Side-chain edits in a minibinder against a bacterial clan AA aspartic protease

This site on a bacterial clan AA aspartic protease poses a mixed chemical problem. A nonpolar stretch of helix lies beside strands and loops rich in acidic residues, so a binder has to meet both greasy surface and charged groups that are costly to take out of water.

Target sequence: MITGTVNPDREATISLPLRGPDEREQEIEAVIDTGFNGFLTLPPAVIMALDLAFIGRGRAILANGSEDLFDIHEATVDWGDQTLSVEAEAADADPLVGTALLYGHDLRIHMVDGGVVTIARLTA

Starting binder, 63 residues: QIPELFRRALRALAPGRTRAEVEEGYAEFLRTMSDEPLSGKEQRAFDYLEAQFEKRRRRFERQ

Every structure and effect reported here is a computed prediction, not a measurement. Each mutant is built on and compared with the reference, the best design so far, and its edits carry forward only if it improves on it. Residues belong to the binder unless marked as the target's.

If P3I were made, binding would probably be about the same. In helix 1, proline only grazes target M48 and A49. Isoleucine rests against both, but the added contact brings no evident benefit.

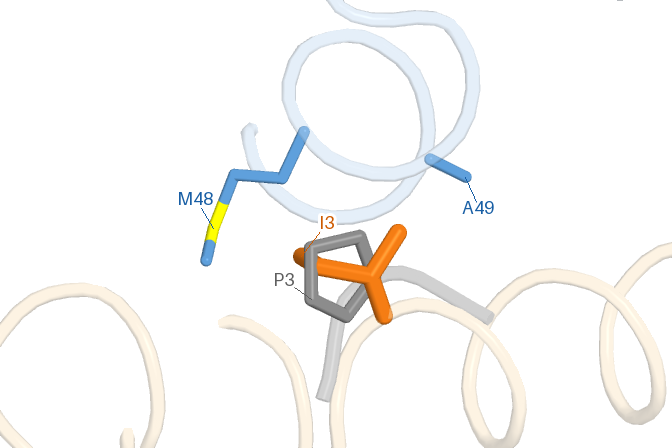
P3I beside target M48 and A49, with the old side chain gray, the new one orange and target residues blue. Here and below, any dashes link polar atoms that lie close in one sampled model; a bond that most other predictions lack is treated as absent in the text.

For R11D, the prediction is that binding goes up, and this mutant becomes the reference. Either side chain in this helix 1 position just brushes target Q26, and R7 loses its packing against target A49, so the contacts do not explain the gain.

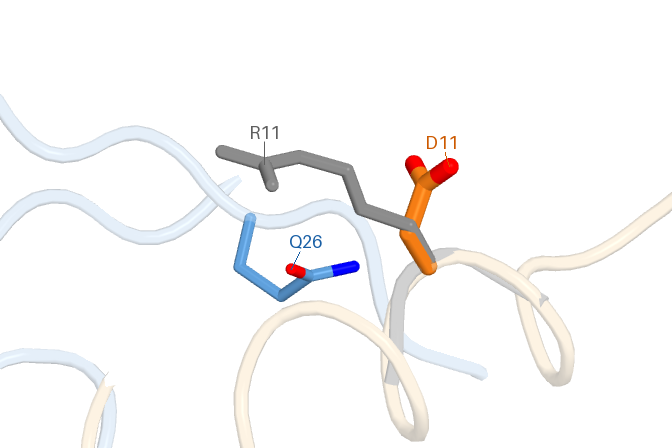
R11D beside target Q26.

Under R7P/R44M/L49R, predicted binding is far worse, and the binder cannot be placed reliably. In the reference, R7 hydrogen-bonds to the backbone of target E25, while in helix 3 R44 pairs with target D92 and L49 lies against target A45. A helix-distorting proline, a lost salt bridge or a charge on nonpolar surface could each be responsible.

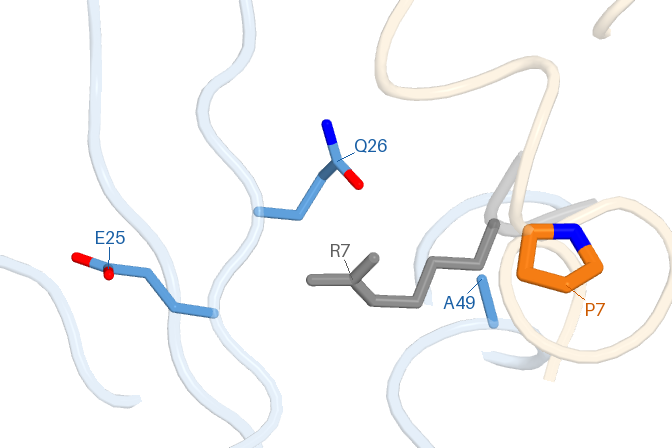
R7P laid onto the reference pose, with target E25, Q26 and A49.

With A45P/Y48F/R62K, all in helix 3, the modelled hold on the target is essentially unchanged. The old contacts persist, including the salt bridge from position 62 to target D9, while P45 adds target P44 and F48 adds target A93. The tyrosine hydroxyl seems dispensable in this combination.

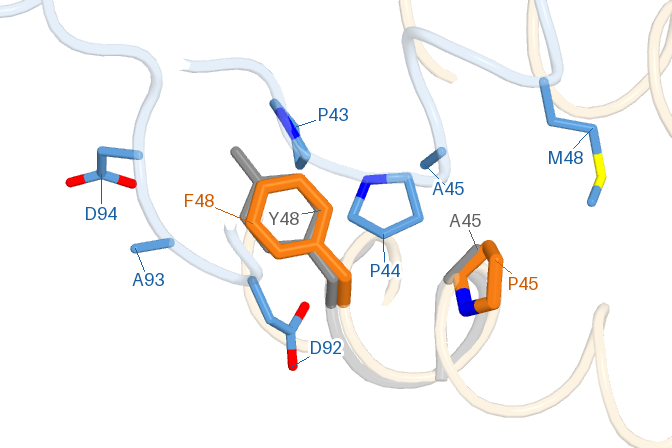
Y48F and A45P among target P43, P44, A45 and A93.

L49V is predicted to bind far more weakly than the reference. Leucine sits against target A45, which the shorter valine scarcely reaches. Being nonpolar is apparently not enough here: reach probably matters, and valine's branching near the backbone also suits a helix less well.

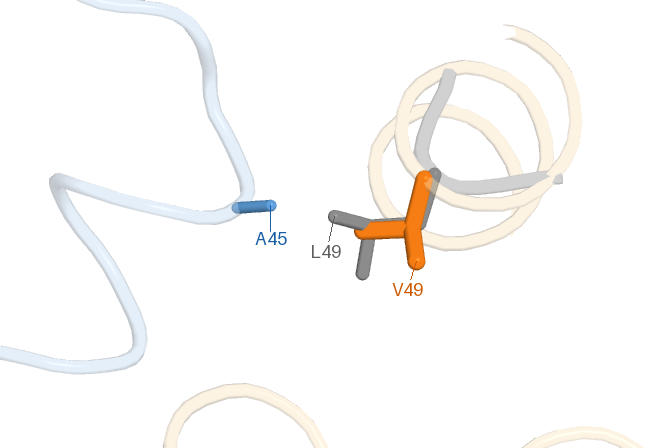
L49V beside target A45.

If L49S/K55R were made, binding would probably be severely compromised. No dependable pose emerges to compare with L49 on target A45 or K55 bridging target E11 and D94. Arginine keeps the charge, so the small, polar serine is the likelier cause, although the edits are not separated.

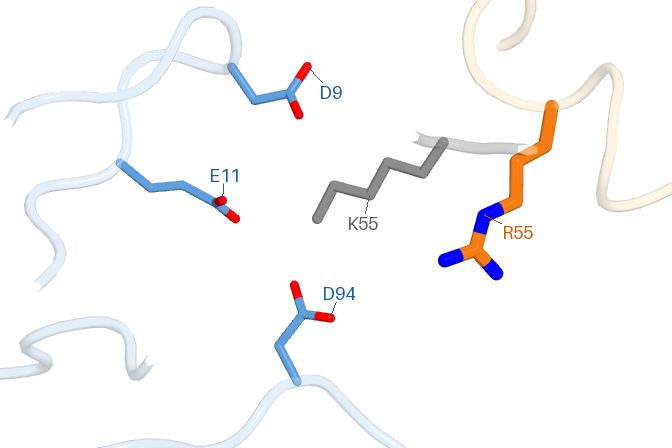
K55R laid onto the reference pose, with target D9, E11 and D94.

The computed call for F6L/Y48W/R62K is that binding is up, and all three edits enter the reference. In helix 1, L6 keeps target M48 and adds target A49. W48 keeps target P43, adds target A45 and hydrogen-bonds to the backbone of target A93. K62 still pairs with target D9 and also meets target P8. Tryptophan's broad ring and NH donor plausibly suit this junction of helix and loop, but the credit belongs to the set.

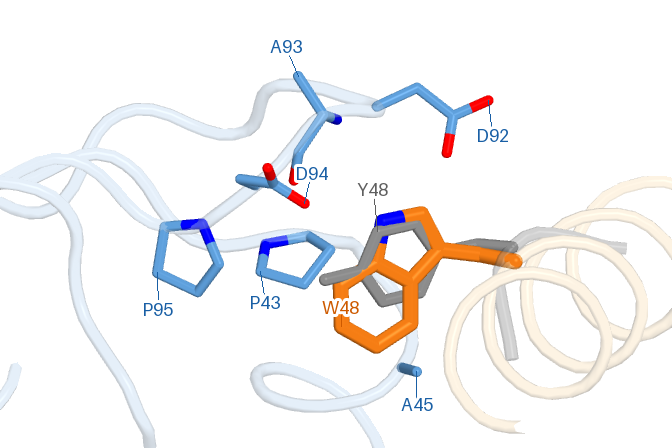
Y48W among target P43, A45 and A93.

Under R7Y, modelled binding is largely unaffected. Arginine here leans on target A49, whereas tyrosine lies against target R24 and L50 and hydrogen-bonds to the backbone of target E25. The exchange looks roughly even.

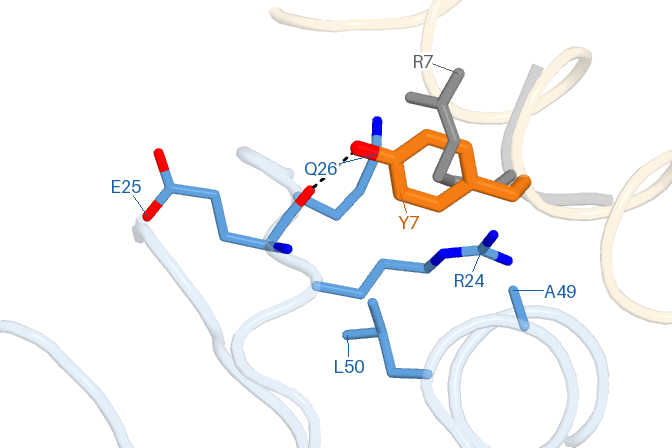
R7Y among target R24, E25, A49 and L50.

With R56G/R59K, late in helix 3, the predicted hold loosens sharply. R59 lies across target N7 and P8 and forms salt bridges with target D9 and E29, of which lysine retains only the last. Glycine gives up a faint contact with target E29 and may also destabilize the helix.

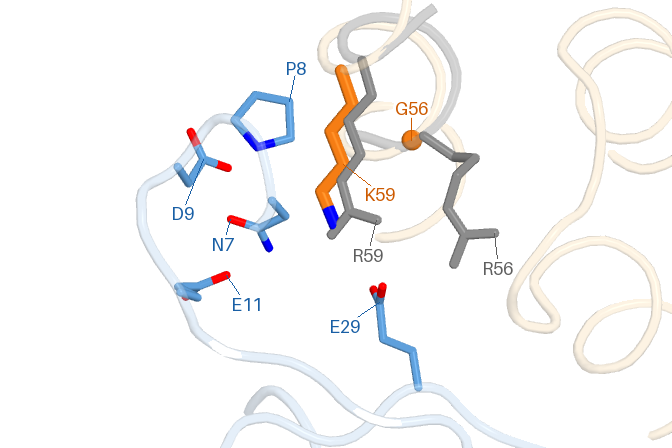
R59K and R56G near target N7, P8, D9 and E29.

L49E, against the reference, is computed to be far weaker, with no trustworthy bound arrangement. The leucine that covers target A45 becomes a carboxylate, which would presumably shed water there without gaining a partner.

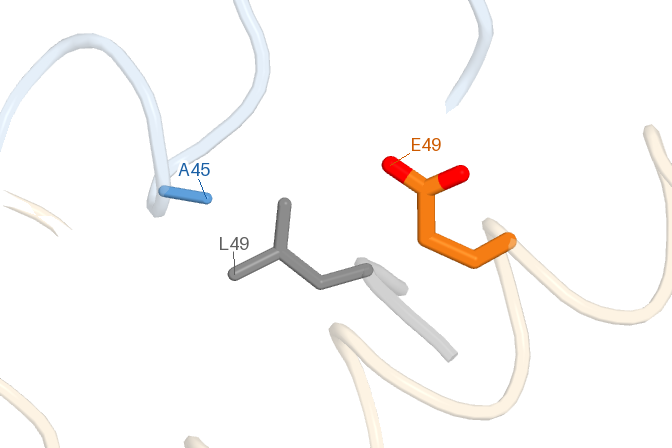
L49E laid onto the reference pose, with target A45.

If L49F/R59W were made, binding would probably improve, so the reference takes both edits. Phenylalanine maintains the nonpolar contact with target A45. W59 trades arginine's salt bridges for packing across target N7, P8, D9 and E29 and a hydrogen bond to target D9. Elsewhere, R7 engages target D22, R24 and L50, while K41 eases off target M48. Neither edit is isolated, but this acidic patch apparently does not require a positive charge at 59.

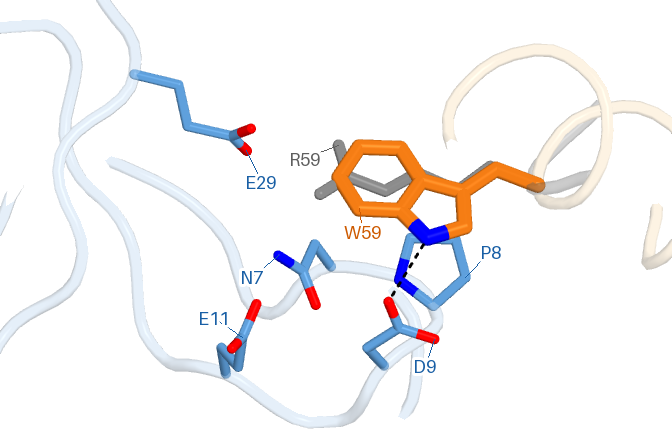
R59W among target N7, P8, D9 and E29.

For R56L/W59R, the forecast is that binding goes down. R56, which now forms a salt bridge with target E29, gives way to a leucine with no lasting contact. R59 regains its bridges to target D9 and E29, but these seem not to make up for losing both the ring and R56.

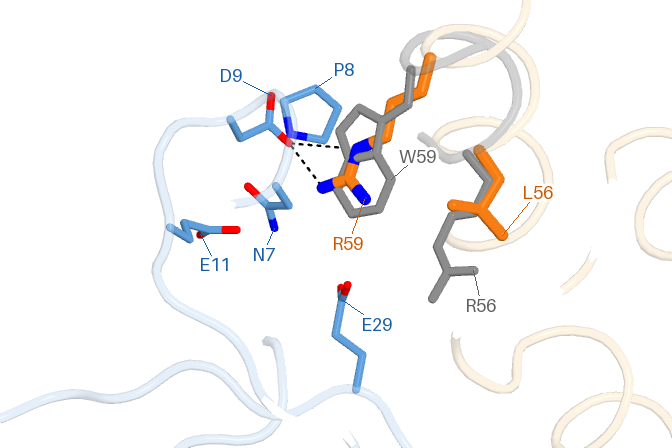
W59R and R56L near target N7, P8, D9 and E29.

Under D11R/W48Y/K62R, binding is expected to be worse. Position 11 stays marginal to the interface, and 62 keeps its salt bridge to target D9. Tyrosine loses tryptophan's contact with target V46 and its bond to the backbone of target A93. That may contribute, as may undoing R11D, which is favorable on its own.

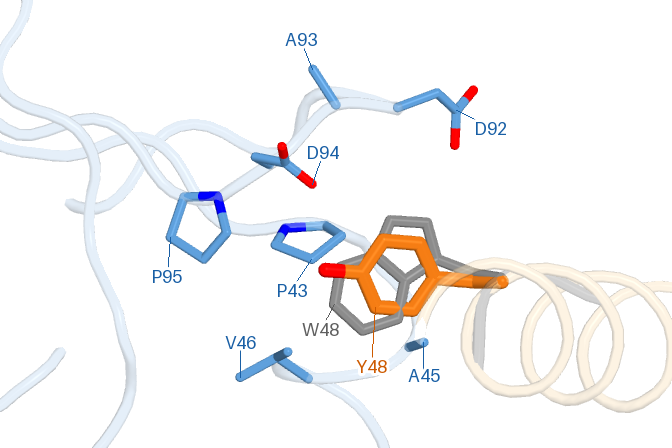
W48Y among target P43, A45, V46 and A93.

With L6F/A45G/W59R, the computed hold loosens. F6 adds contact with target A45, but glycine surrenders most of the packing that binder A45 makes against target A45 and M48. R59 again substitutes salt bridges for the ring's contacts, and R56 loses its pairing with target E29, perhaps through competition between the arginines.

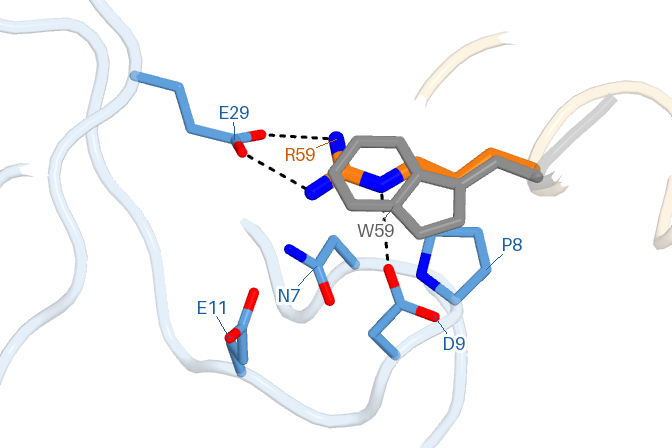
W59R among target N7, P8, D9 and E29.

P3V/Q52E/W59H is modelled as weaker than the reference. V3 settles against target A49, and histidine preserves tryptophan's contacts except with target E29. In helix 3, Q52 loses its hydrogen bond to target D94, and the replacing glutamate sits close to target E29 and D94, where repulsion is a likely cost.

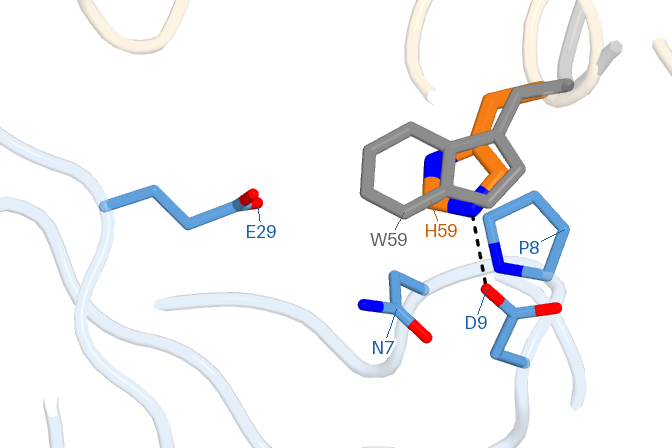
W59H among target N7, P8, D9 and E29.

If L10V/K41I were made, binding would probably suffer greatly. From helix 1, L10 reaches target Q26, I28, V46 and L50, whereas valine misses target I28 and V46. In helix 3, I41 firms up a glancing contact with target M48, although E42 loses its own. An underfilled nonpolar patch at position 10 is a plausible cause.

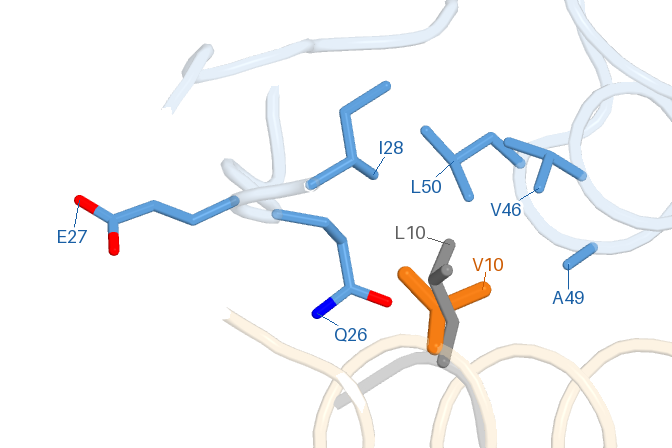
L10V among target Q26, I28, V46 and L50.

The call for R7L is that predicted binding is down. Leucine still touches target L50 but loses the salt bridge to target D22 and both the packing and the backbone hydrogen bond at target R24. E4 also parts from target R24. Since tyrosine is tolerated in an earlier reference, length and hydrogen bonding may matter more here than charge.

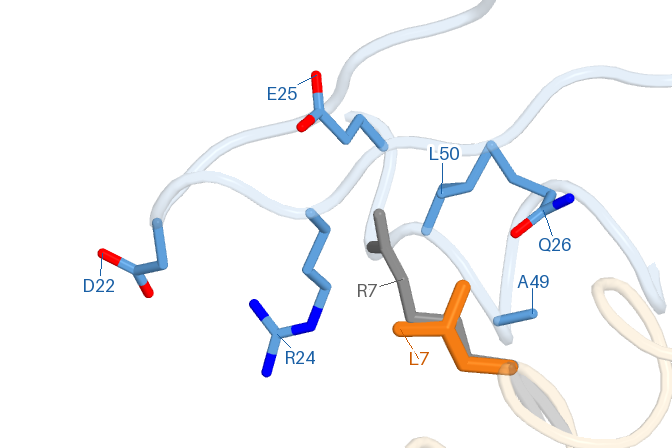
R7L among target D22, R24 and L50.

Under L6T/K41I/W59I, computed binding is much worse. T6 keeps target A49 but loses target M48, and I59 retains only target P8. New packing of I41 against target P44 and M48 appears unable to offset the thinner contact from both helices.

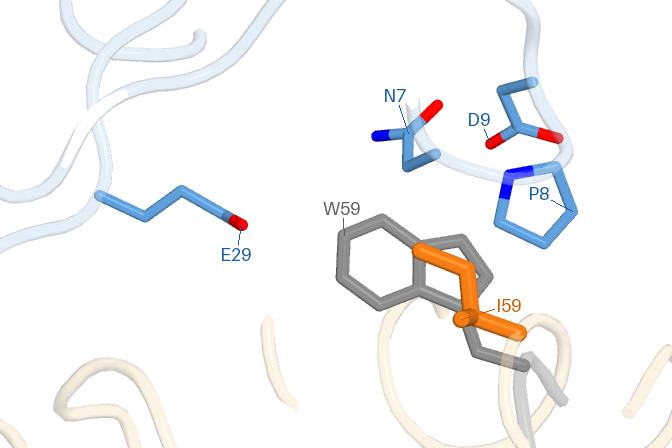
W59I among target N7, P8, D9 and E29.

The best design overall carries F6L/R11D/Y48W/L49F/R59W/R62K. It is predicted to bind far better than the start, with a confidently modelled interface.

Final sequence: QIPELLRRALDALAPGRTRAEVEEGYAEFLRTMSDEPLSGKEQRAFDWFEAQFEKRRRWFEKQ

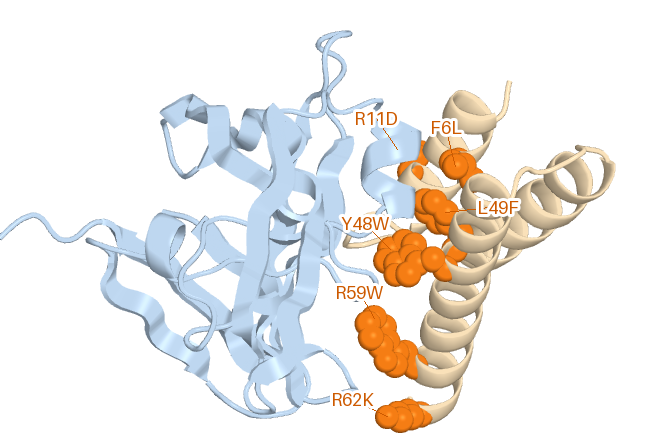
The whole final complex, with the target pale blue, the binder pale orange and side chains that differ from the start as orange spheres.

For this target, the predictions favor a well-filled nonpolar center. L6 and L10 in helix 1, with A45, W48 and F49 in helix 3, cover the target helix from A45 to L50, and W48 also bonds to the backbone of target A93. The evidence is most direct at 49, which appears to need a large nonpolar side chain such as leucine or phenylalanine. Support for leucine at 10 and tryptophan at 48 and 59 comes from combined edits. P15 rests on the target's strands but is never varied.

Around that center, the predictions favor a long hydrogen-bonding residue at 7, aspartate over arginine at 11, and a broad ring at 59 over target N7 to D9. Neutral Q52 and positive K55, R56 and K62 complement target D94, E29 and D9. They argue against short or charged residues at 49 and leucine at 7, and, less directly, against shortening 10, placing an acid at 52, or putting glycine in helix 3.